# Design review: a minibinder against a YdhG-like protein

The target is a YdhG-like domain-containing protein from an Actinomycetes bacterium.

Target sequence: MARQPLEDFLATKDQSIHALIVTLDKAILKGAPDVDTAIKWKQYMYSFDSKWMSPICCIDTTKKGIALRFMSADLMADPLEVFRFGASGMGTWDIPFDSKIKAADITRYVKDAVAVHKTKS

Starting binder: RRRRRRRRRIIRILRRVLRILLRIMEAIADSIDDGEPDEPTIDLLFLLLRIVQRLSRIADRIERRRRRRR

Backbone model:
Amino acid sequence: MARQPLEDFLATKDQSIHALIVTLDKAILKGAPDVDTAIKWKQYMYSFDSKWMSPICCIDTTKKGIALRFMSADLMADPLEVFRFGASGMGTWDIPFDSKIKAADITRYVKDAVAVHKTKS
Amino acid sequence: RRRRRRRRRIIRILRRVLRILLRIMEAIADSIDDGEPDEPTIDLLFLLLRIVQRLSRIADRIERRRRRRR
């Protein structure tokens, strides 16, 4: 298990959003405790794949909030209807900086992403 | 013998295509500024990743068939 510390990612971000990112990281790791992590494409990526070819999800930041991206979102149930889709089938969950997120919802989405990933492997 | 030679050639071509795609993705990723990466660029990188995954699986499948000599 190869993990780049979240602190490396936080150092690139304004201190005001660190707590939100930490909360998201904890919820993601609760849903996918065995993933590796790394900064790639200026995003904090979570993947079982040691060559970083199939990330489960990644944390990106925008001017308006966190963009929590799921590579296989087109195969996920998305019960909260949060995904904004790209041409790749990647889905983005936009989380404004002032949001009160439910960590359990993040964990549930990550568990679904893990299940989908296993069907593709 | 001709089938085995053909499979080796196909694997070499696929591996070369994979290397080229990975270099393209690296170049795109290196062009991302310290600022906010734009959504179309990230989406393109994920699309390329899906293509690379697919080609890698095809190459692996052909390679496994080649190794199943009896």

All structures and outcomes here are computed predictions, and none has been measured in an experiment.

## Glu36 to Ile, Phe46 to Leu, Arg50 to Glu, Arg57 to Asp

With these four changes, the candidate falls far below its parent, the starting binder, in silico. It has no reliable pose, so only the old contacts offer clues. In the parent, Glu36 lies against target Thr62, and Phe46 sits among target Trp41, Cys58, Met71 and Met90. Binder Arg50 forms a salt bridge with target Asp74, and binder Arg57 hydrogen-bonds to the backbone of target Lys120. Losing the ring or reversing the charges could matter, but no change is isolated.

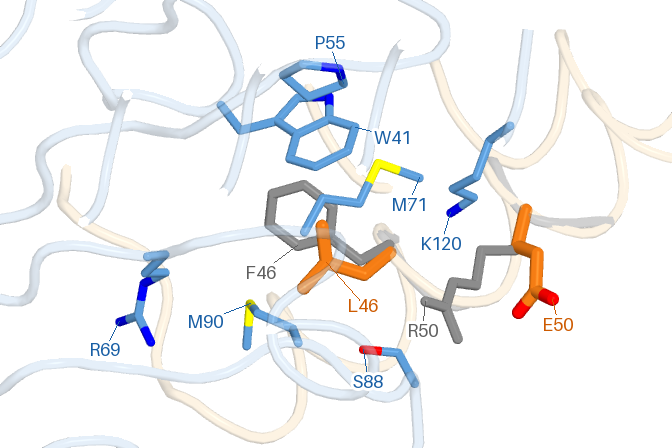
Phe46 to Leu and Arg50 to Glu on the parent's pose, with old side chains gray, new ones orange and target residues, including Trp41, Met71 and Ser88, blue. Here and below, any dashes link polar atoms that lie close in one sampled model; the text counts only contacts that most of the models share.

## Glu39 to Gln, Phe46 to Leu, Leu49 to Trp, Gln53 to Met

This set of changes in the binder's second helix underperforms heavily in silico and yields no dependable complex. It neutralizes binder Glu39, which pairs with target Arg69 and Arg84. It also shrinks binder Phe46 and puts a bulky ring where binder Leu49 fits among target Trp41, Met53, Pro55 and Met71. Charge and shape may both contribute.

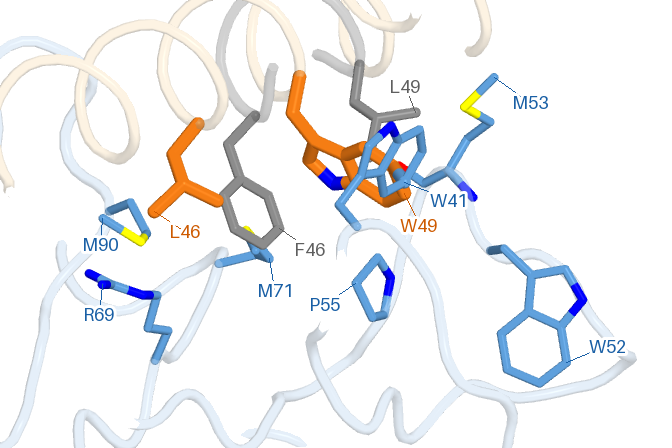
Leu49 to Trp and Phe46 to Leu near target Trp41, Met53, Pro55 and Met71.

## Gln53 to Met

Alone, Gln53 to Met performs about as well as the parent in silico and is not kept. The glutamine hydrogen-bonds to target Ser54, whereas the methionine rests against the target's Met53. A polar contact seems to be traded for a nonpolar one of similar value.

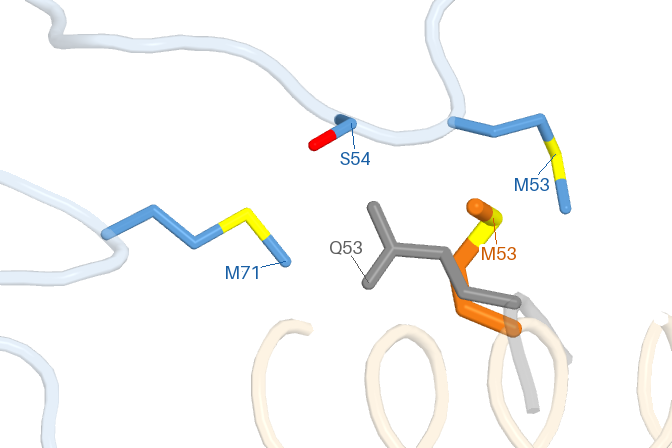
Binder Gln53 to Met beside target Met53, Ser54 and Met71.

## Asp43 to Ala, Leu45 to Phe, Leu49 to Arg, Arg57 to Met

The candidate carrying these changes underperforms by a wide margin in silico, and its placement is uncertain. Alanine cannot reproduce the hydrogen bonds from binder Asp43 to target Ala87 and Ser88. Binder Leu45 and Leu49 both touch target Trp41 in the parent, so extra bulk and a charge may suit that nonpolar surface poorly. The individual effects cannot be separated.

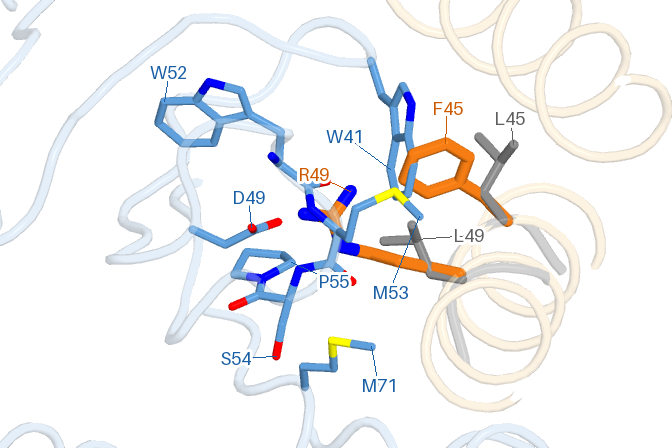
Leu49 to Arg and Leu45 to Phe, overlaid on the parent's pose near target Trp41, Met53 and Pro55.

## Pro37 to Ser

Changing Pro37 to Ser gives a candidate that far outperforms the parent in silico and replaces it. The position lies in the loop between the binder's helices. Proline only grazes target Asp60, while serine hydrogen-bonds to this strand residue. The hydroxyl suits a carboxylate partner, and a freer backbone may help the loop settle.

Other contacts move too. Binder Ala29 gains a backbone hydrogen bond to target Lys42, and binder Phe46 leaves target Trp41 while picking up target Gln43 and Arg69. Binder Ile32 and Ile42 lose their packing with target Lys42 and Met90, respectively.

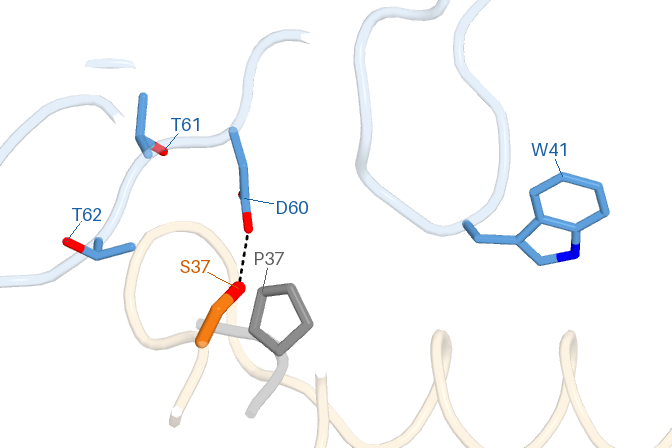
Pro37 to Ser with target Asp60, Thr61 and Thr62.

## Asp43 to Asn

Asp43 to Asn, in the second helix, outperforms the parent in silico and is carried forward. Aspartate lies against target Gly86 and Ala87 and hydrogen-bonds to the latter's backbone, whereas asparagine only brushes that loop. Elsewhere, binder Gln53 gains a hydrogen bond to the backbone of target Met53, and binder Leu47 draws away from target Ser88. The local contacts do not explain the gain.

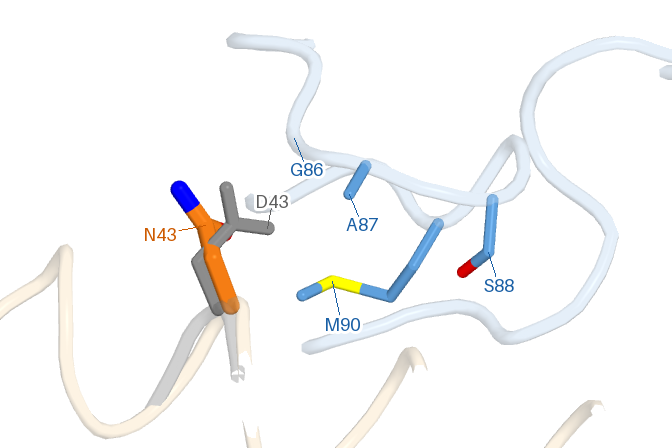
Asp43 to Asn beside target Gly86, Ala87, Ser88 and Met90.

## Leu49 to His

With Leu49 to His, the candidate underperforms severely in silico. Leucine contacts target Trp41, Met53, Pro55 and Met71. Of these, histidine keeps only Met53, hydrogen-bonding to its backbone and to target Ser54. The pose shifts, and binder Met25 and Glu26 lose their hold on target Trp41. New polar bonds apparently cannot replace a nonpolar fit across this patch.

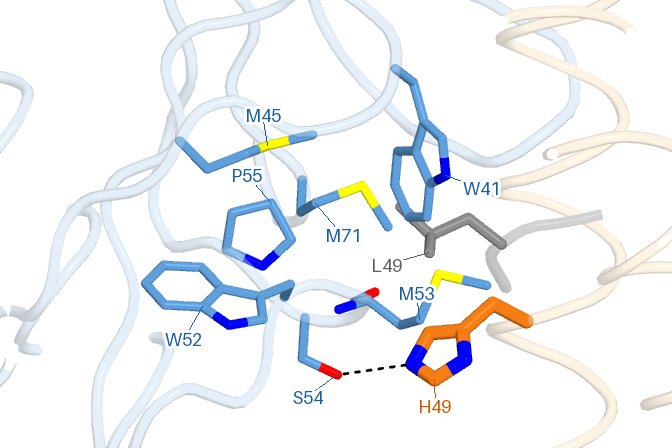
Leu49 to His among target Trp41, Met53, Ser54, Pro55 and Met71.

## Ala29 to Leu, Glu39 to Gln, Phe46 to Tyr, Gln53 to Phe

Together these changes put the candidate far behind the parent in silico, with no trustworthy pose. Binder Ala29 sits against target Trp41, where leucine may lack room, and binder Phe46 is surrounded by target side chains that may not accept a hydroxyl. The charge of binder Glu39 and the hydrogen-bonding amide of binder Gln53 also disappear. Any of these could be responsible.

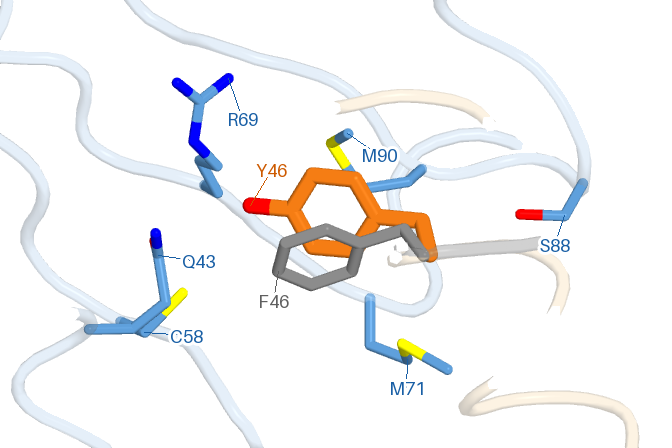
Phe46 to Tyr, placed on the parent's pose among target Gln43, Cys58, Arg69, Met71 and Met90.

## Ser37 to Gln, Glu39 to Asp, Phe46 to Tyr, Leu49 to Ile

This combination greatly underperforms in silico and cannot be placed reliably. Each change broadly preserves chemistry but alters geometry. Glutamine is longer than the serine that bonds to target Asp60, and aspartate has less reach toward target Arg69 and Arg84. Tyrosine and isoleucine reshape the surface facing target Met71. At least one of these sites probably needs a close fit.

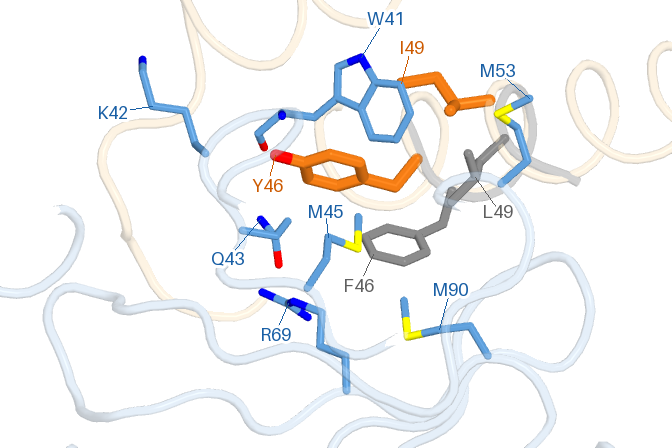
Phe46 to Tyr and Leu49 to Ile on the parent's pose, with target Trp41, Gln43, Met53 and Arg69.

## Arg50 to Glu

The single change Arg50 to Glu underperforms the parent in silico. Arginine lies along target Met71 and Ser88 and hydrogen-bonds to their backbones, despite the like charge of target Lys120 nearby. Glutamate hardly reaches those partners. The lost length and hydrogen-bond donors seem to outweigh any relief from repulsion.

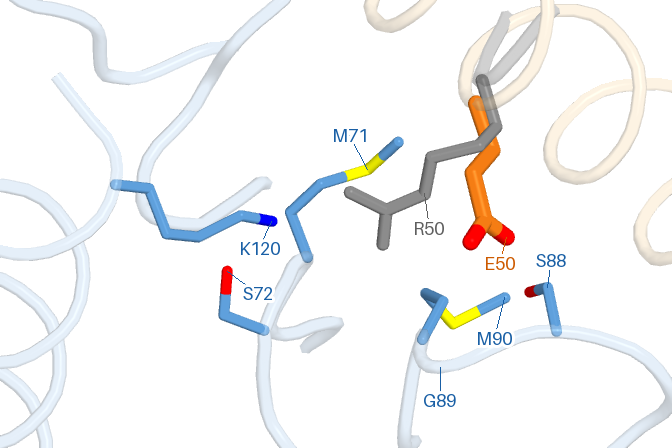
Arg50 to Glu near target Met71, Ser88, Gly89 and Lys120.

## Glu26 to Val, Leu47 to Gln, Leu49 to Asn, Arg50 to Leu

In silico, this candidate underperforms sharply, and no credible pose emerges. The changes remove the groups through which binder Glu26 bonds to target Trp41 and binder Arg50 bonds to the target backbone. They also make position 49 polar. The single changes at 49 and 50 make those sites plausible causes, while binder Leu47 has only a faint contact with target Ser88 to lose.

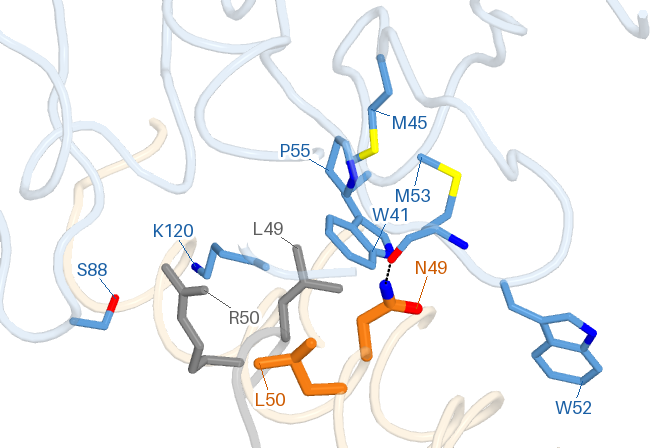
Leu49 to Asn and Arg50 to Leu with target Trp41, Met53, Pro55 and Ser88.

## Glu36 to Gln

Glu36 to Gln comes out about level with the parent in silico, so the parent stays. Both versions of this loop residue lean on target Lys63, and glutamine adds a hydrogen bond to it. A negative charge appears unnecessary here, even next to a lysine.

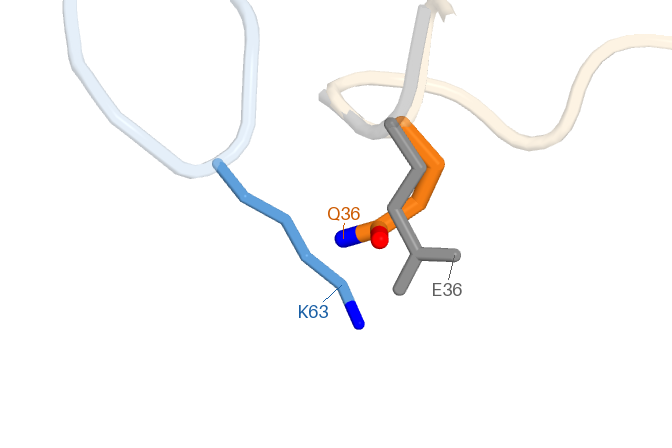
Glu36 to Gln beside target Lys63.

## Leu47 to Ile

Changing Leu47 to Ile makes no clear difference in silico and is not retained. Leucine skims target Ser88, while isoleucine settles against target Ala87, and binder Leu22 gains contact with target Trp41. Position 47 seems peripheral enough to accept either shape.

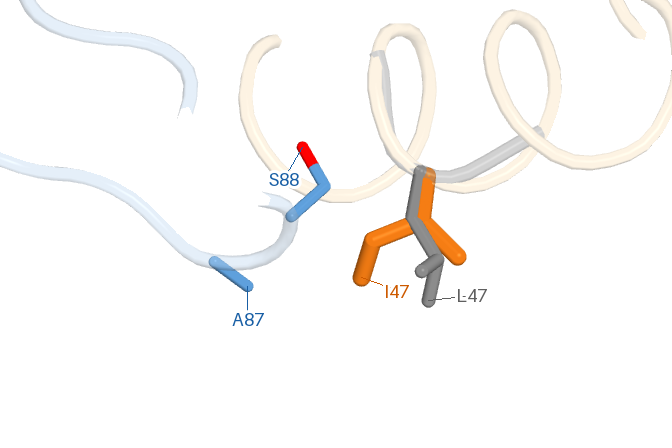
Leu47 to Ile next to target Ala87 and Ser88.

## Leu49 to Pro

The Leu49 to Pro candidate underperforms drastically in silico and has no convincing pose. Proline probably cannot span target Trp41, Met53, Pro55 and Met71 as leucine does, which fits the result with histidine. Lacking a backbone NH, it may also distort the second helix.

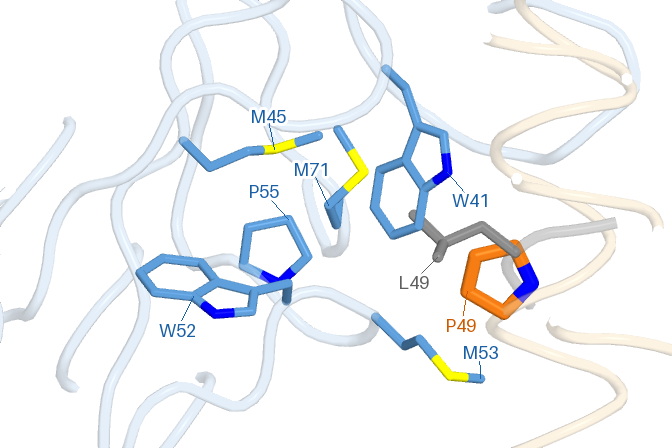
Leu49 to Pro with target Trp41, Met53, Pro55 and Met71.

## Glu26 to Asp, Gly35 to Glu, Glu36 to Gln, Ile42 to Val

These four changes together outperform the parent in silico, and all are carried forward. Binder residues 26, 36 and 42 keep their respective target partners, Trp41, Lys63 and Arg69. At binder position 35, a backbone hydrogen bond switches from target Lys63 to Thr61.

Binder Leu22 and Ile32 also gain packing against target Trp41 and Lys42, respectively, and binder Asp34 gains a backbone hydrogen bond to target Lys13. A better-seated loop may be the reason. No single change can take the credit, though Glu36 to Gln is neutral alone.

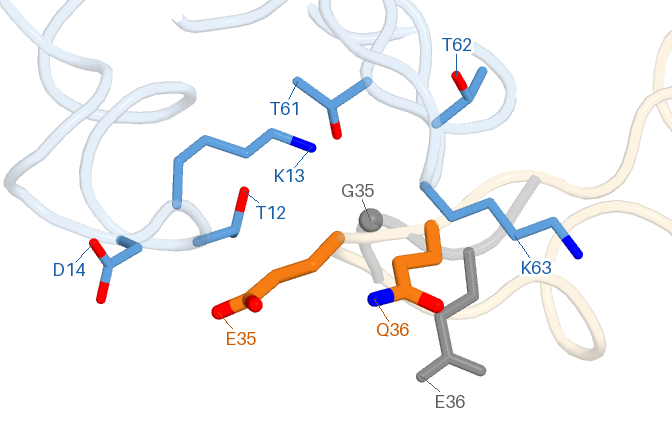
Gly35 to Glu and Glu36 to Gln near target Lys13, Thr61, Thr62 and Lys63.

## Glu39 to Leu

Glu39 to Leu underperforms the new parent by a large margin in silico, leaving the pose unresolved. Glutamate forms salt bridges with target Arg69 and Arg84, and leucine offers these arginines neither charge nor hydrogen bonds. As the only change, it points to this pairing as a likely anchor.

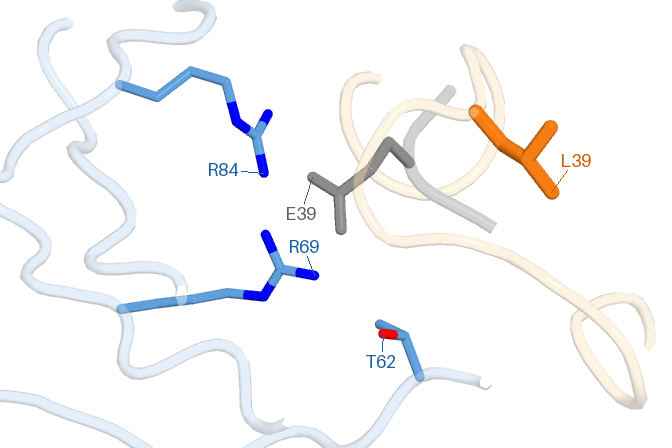
Glu39 to Leu with target Thr62, Arg69 and Arg84.

## Ile32 to Met

With Ile32 to Met, the candidate roughly matches the parent in silico and is not adopted. Either loop residue rests on target Lys42 and makes a backbone hydrogen bond to it, although binder Asp34 loses contact with target Thr12. The hold on the lysine seems not to depend on which nonpolar side chain is present.

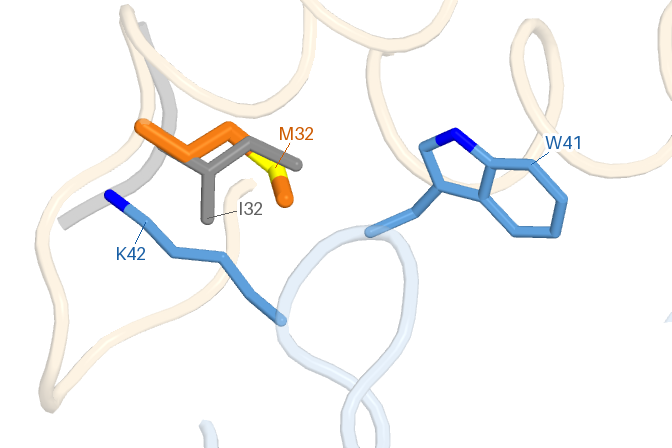
Ile32 to Met beside target Trp41 and Lys42.

## Glu35 to Gln, Asn43 to Asp, Val52 to Thr, Ser56 to Asp

This group of changes is on a par with the parent in silico, and none is kept. Binder residue 35 retains its backbone bond to target Thr61, and binder residues 52 and 56 still touch target Met53. Restored binder Asp43 regains contacts with target Gly86 and Ala87. Since asparagine does better when compared alone, the other changes may offset the reversal, or that preference may depend on context.

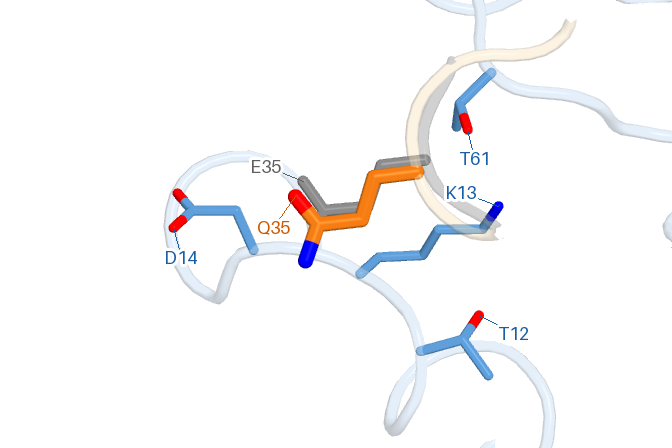
Glu35 to Gln near target Thr12, Lys13, Asp14 and Thr61.

## Glu35 to Phe, Glu39 to Arg, Phe46 to Trp, Arg50 to Gly

The candidate with these changes strongly underperforms in silico and gives no reliable complex. In the parent's pose, binder Arg39 would face the positive charges of target Arg69 and Arg84. Tryptophan might overfill the site of binder Phe46, and glycine removes the side chain that reaches target Met71 and Ser88. The single changes at 39 and 50 suggest that both sites contribute.

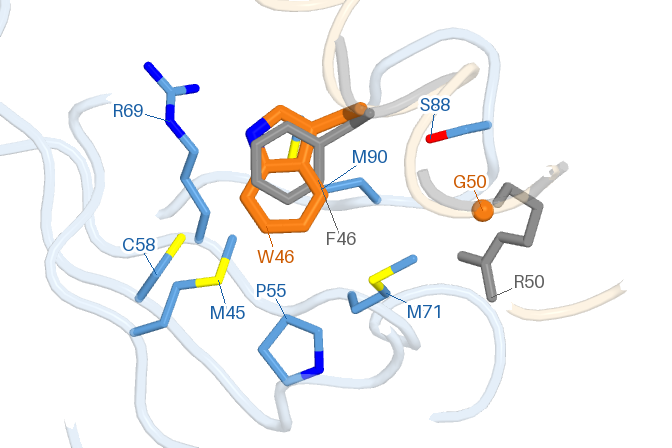
Phe46 to Trp and Arg50 to Gly, overlaid on the parent's pose with target Cys58, Arg69, Met71, Ser88 and Met90.

## The resulting design and what the target favors

The best design combines Glu26 to Asp, Gly35 to Glu, Glu36 to Gln, Pro37 to Ser, Ile42 to Val and Asp43 to Asn. It far outperforms the starting binder in silico, and its interface is predicted with confidence.

Final binder: RRRRRRRRRIIRILRRVLRILLRIMDAIADSIDDEQSDEPTVNLLFLLLRIVQRLSRIADRIERRRRRRR

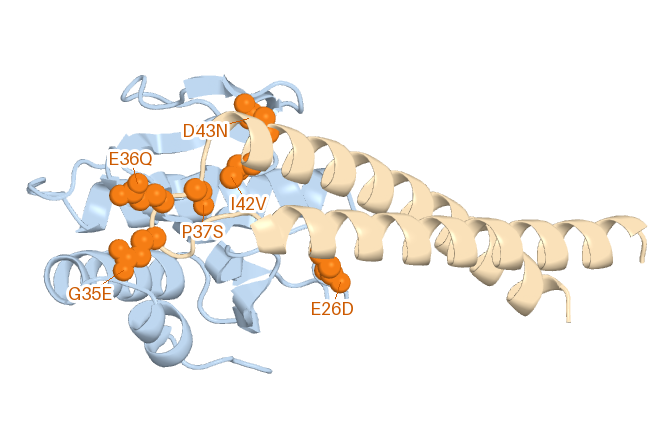
The whole final complex, with the target pale blue, the binder pale orange and side chains that differ from the start as orange spheres.

On the binder's second helix, the predictions favor Glu39 opposite target Arg69 and Arg84, and Leu49 on the nonpolar patch of target Trp41, Met53, Pro55 and Met71. They also favor a long hydrogen-bond donor, binder Arg50, reaching the backbone of target Met71 and Ser88. Single changes support each of these. Binder Phe46, among target Gln43, Cys58, Arg69, Met71 and Met90, looks worth keeping, although it is only ever changed alongside other residues.

In the binder's loop, the predictions prefer a small polar Ser37 beside target Asp60, with backbone bonds to target Lys42 and Thr61 and a salt bridge from binder Asp34 to that lysine. The binder's first helix covers target Trp41 through Leu22, Met25, Asp26 and Ala29. Neutral asparagine is favored at binder position 43, perhaps depending on context, while positions 32, 36, 47 and 53 tolerate the single changes tried.

The predictions argue against a nonpolar or positive residue at binder position 39, a polar residue or proline at 49, an acid at 50 and proline at 37. They also disfavor altering several of the central residues at once.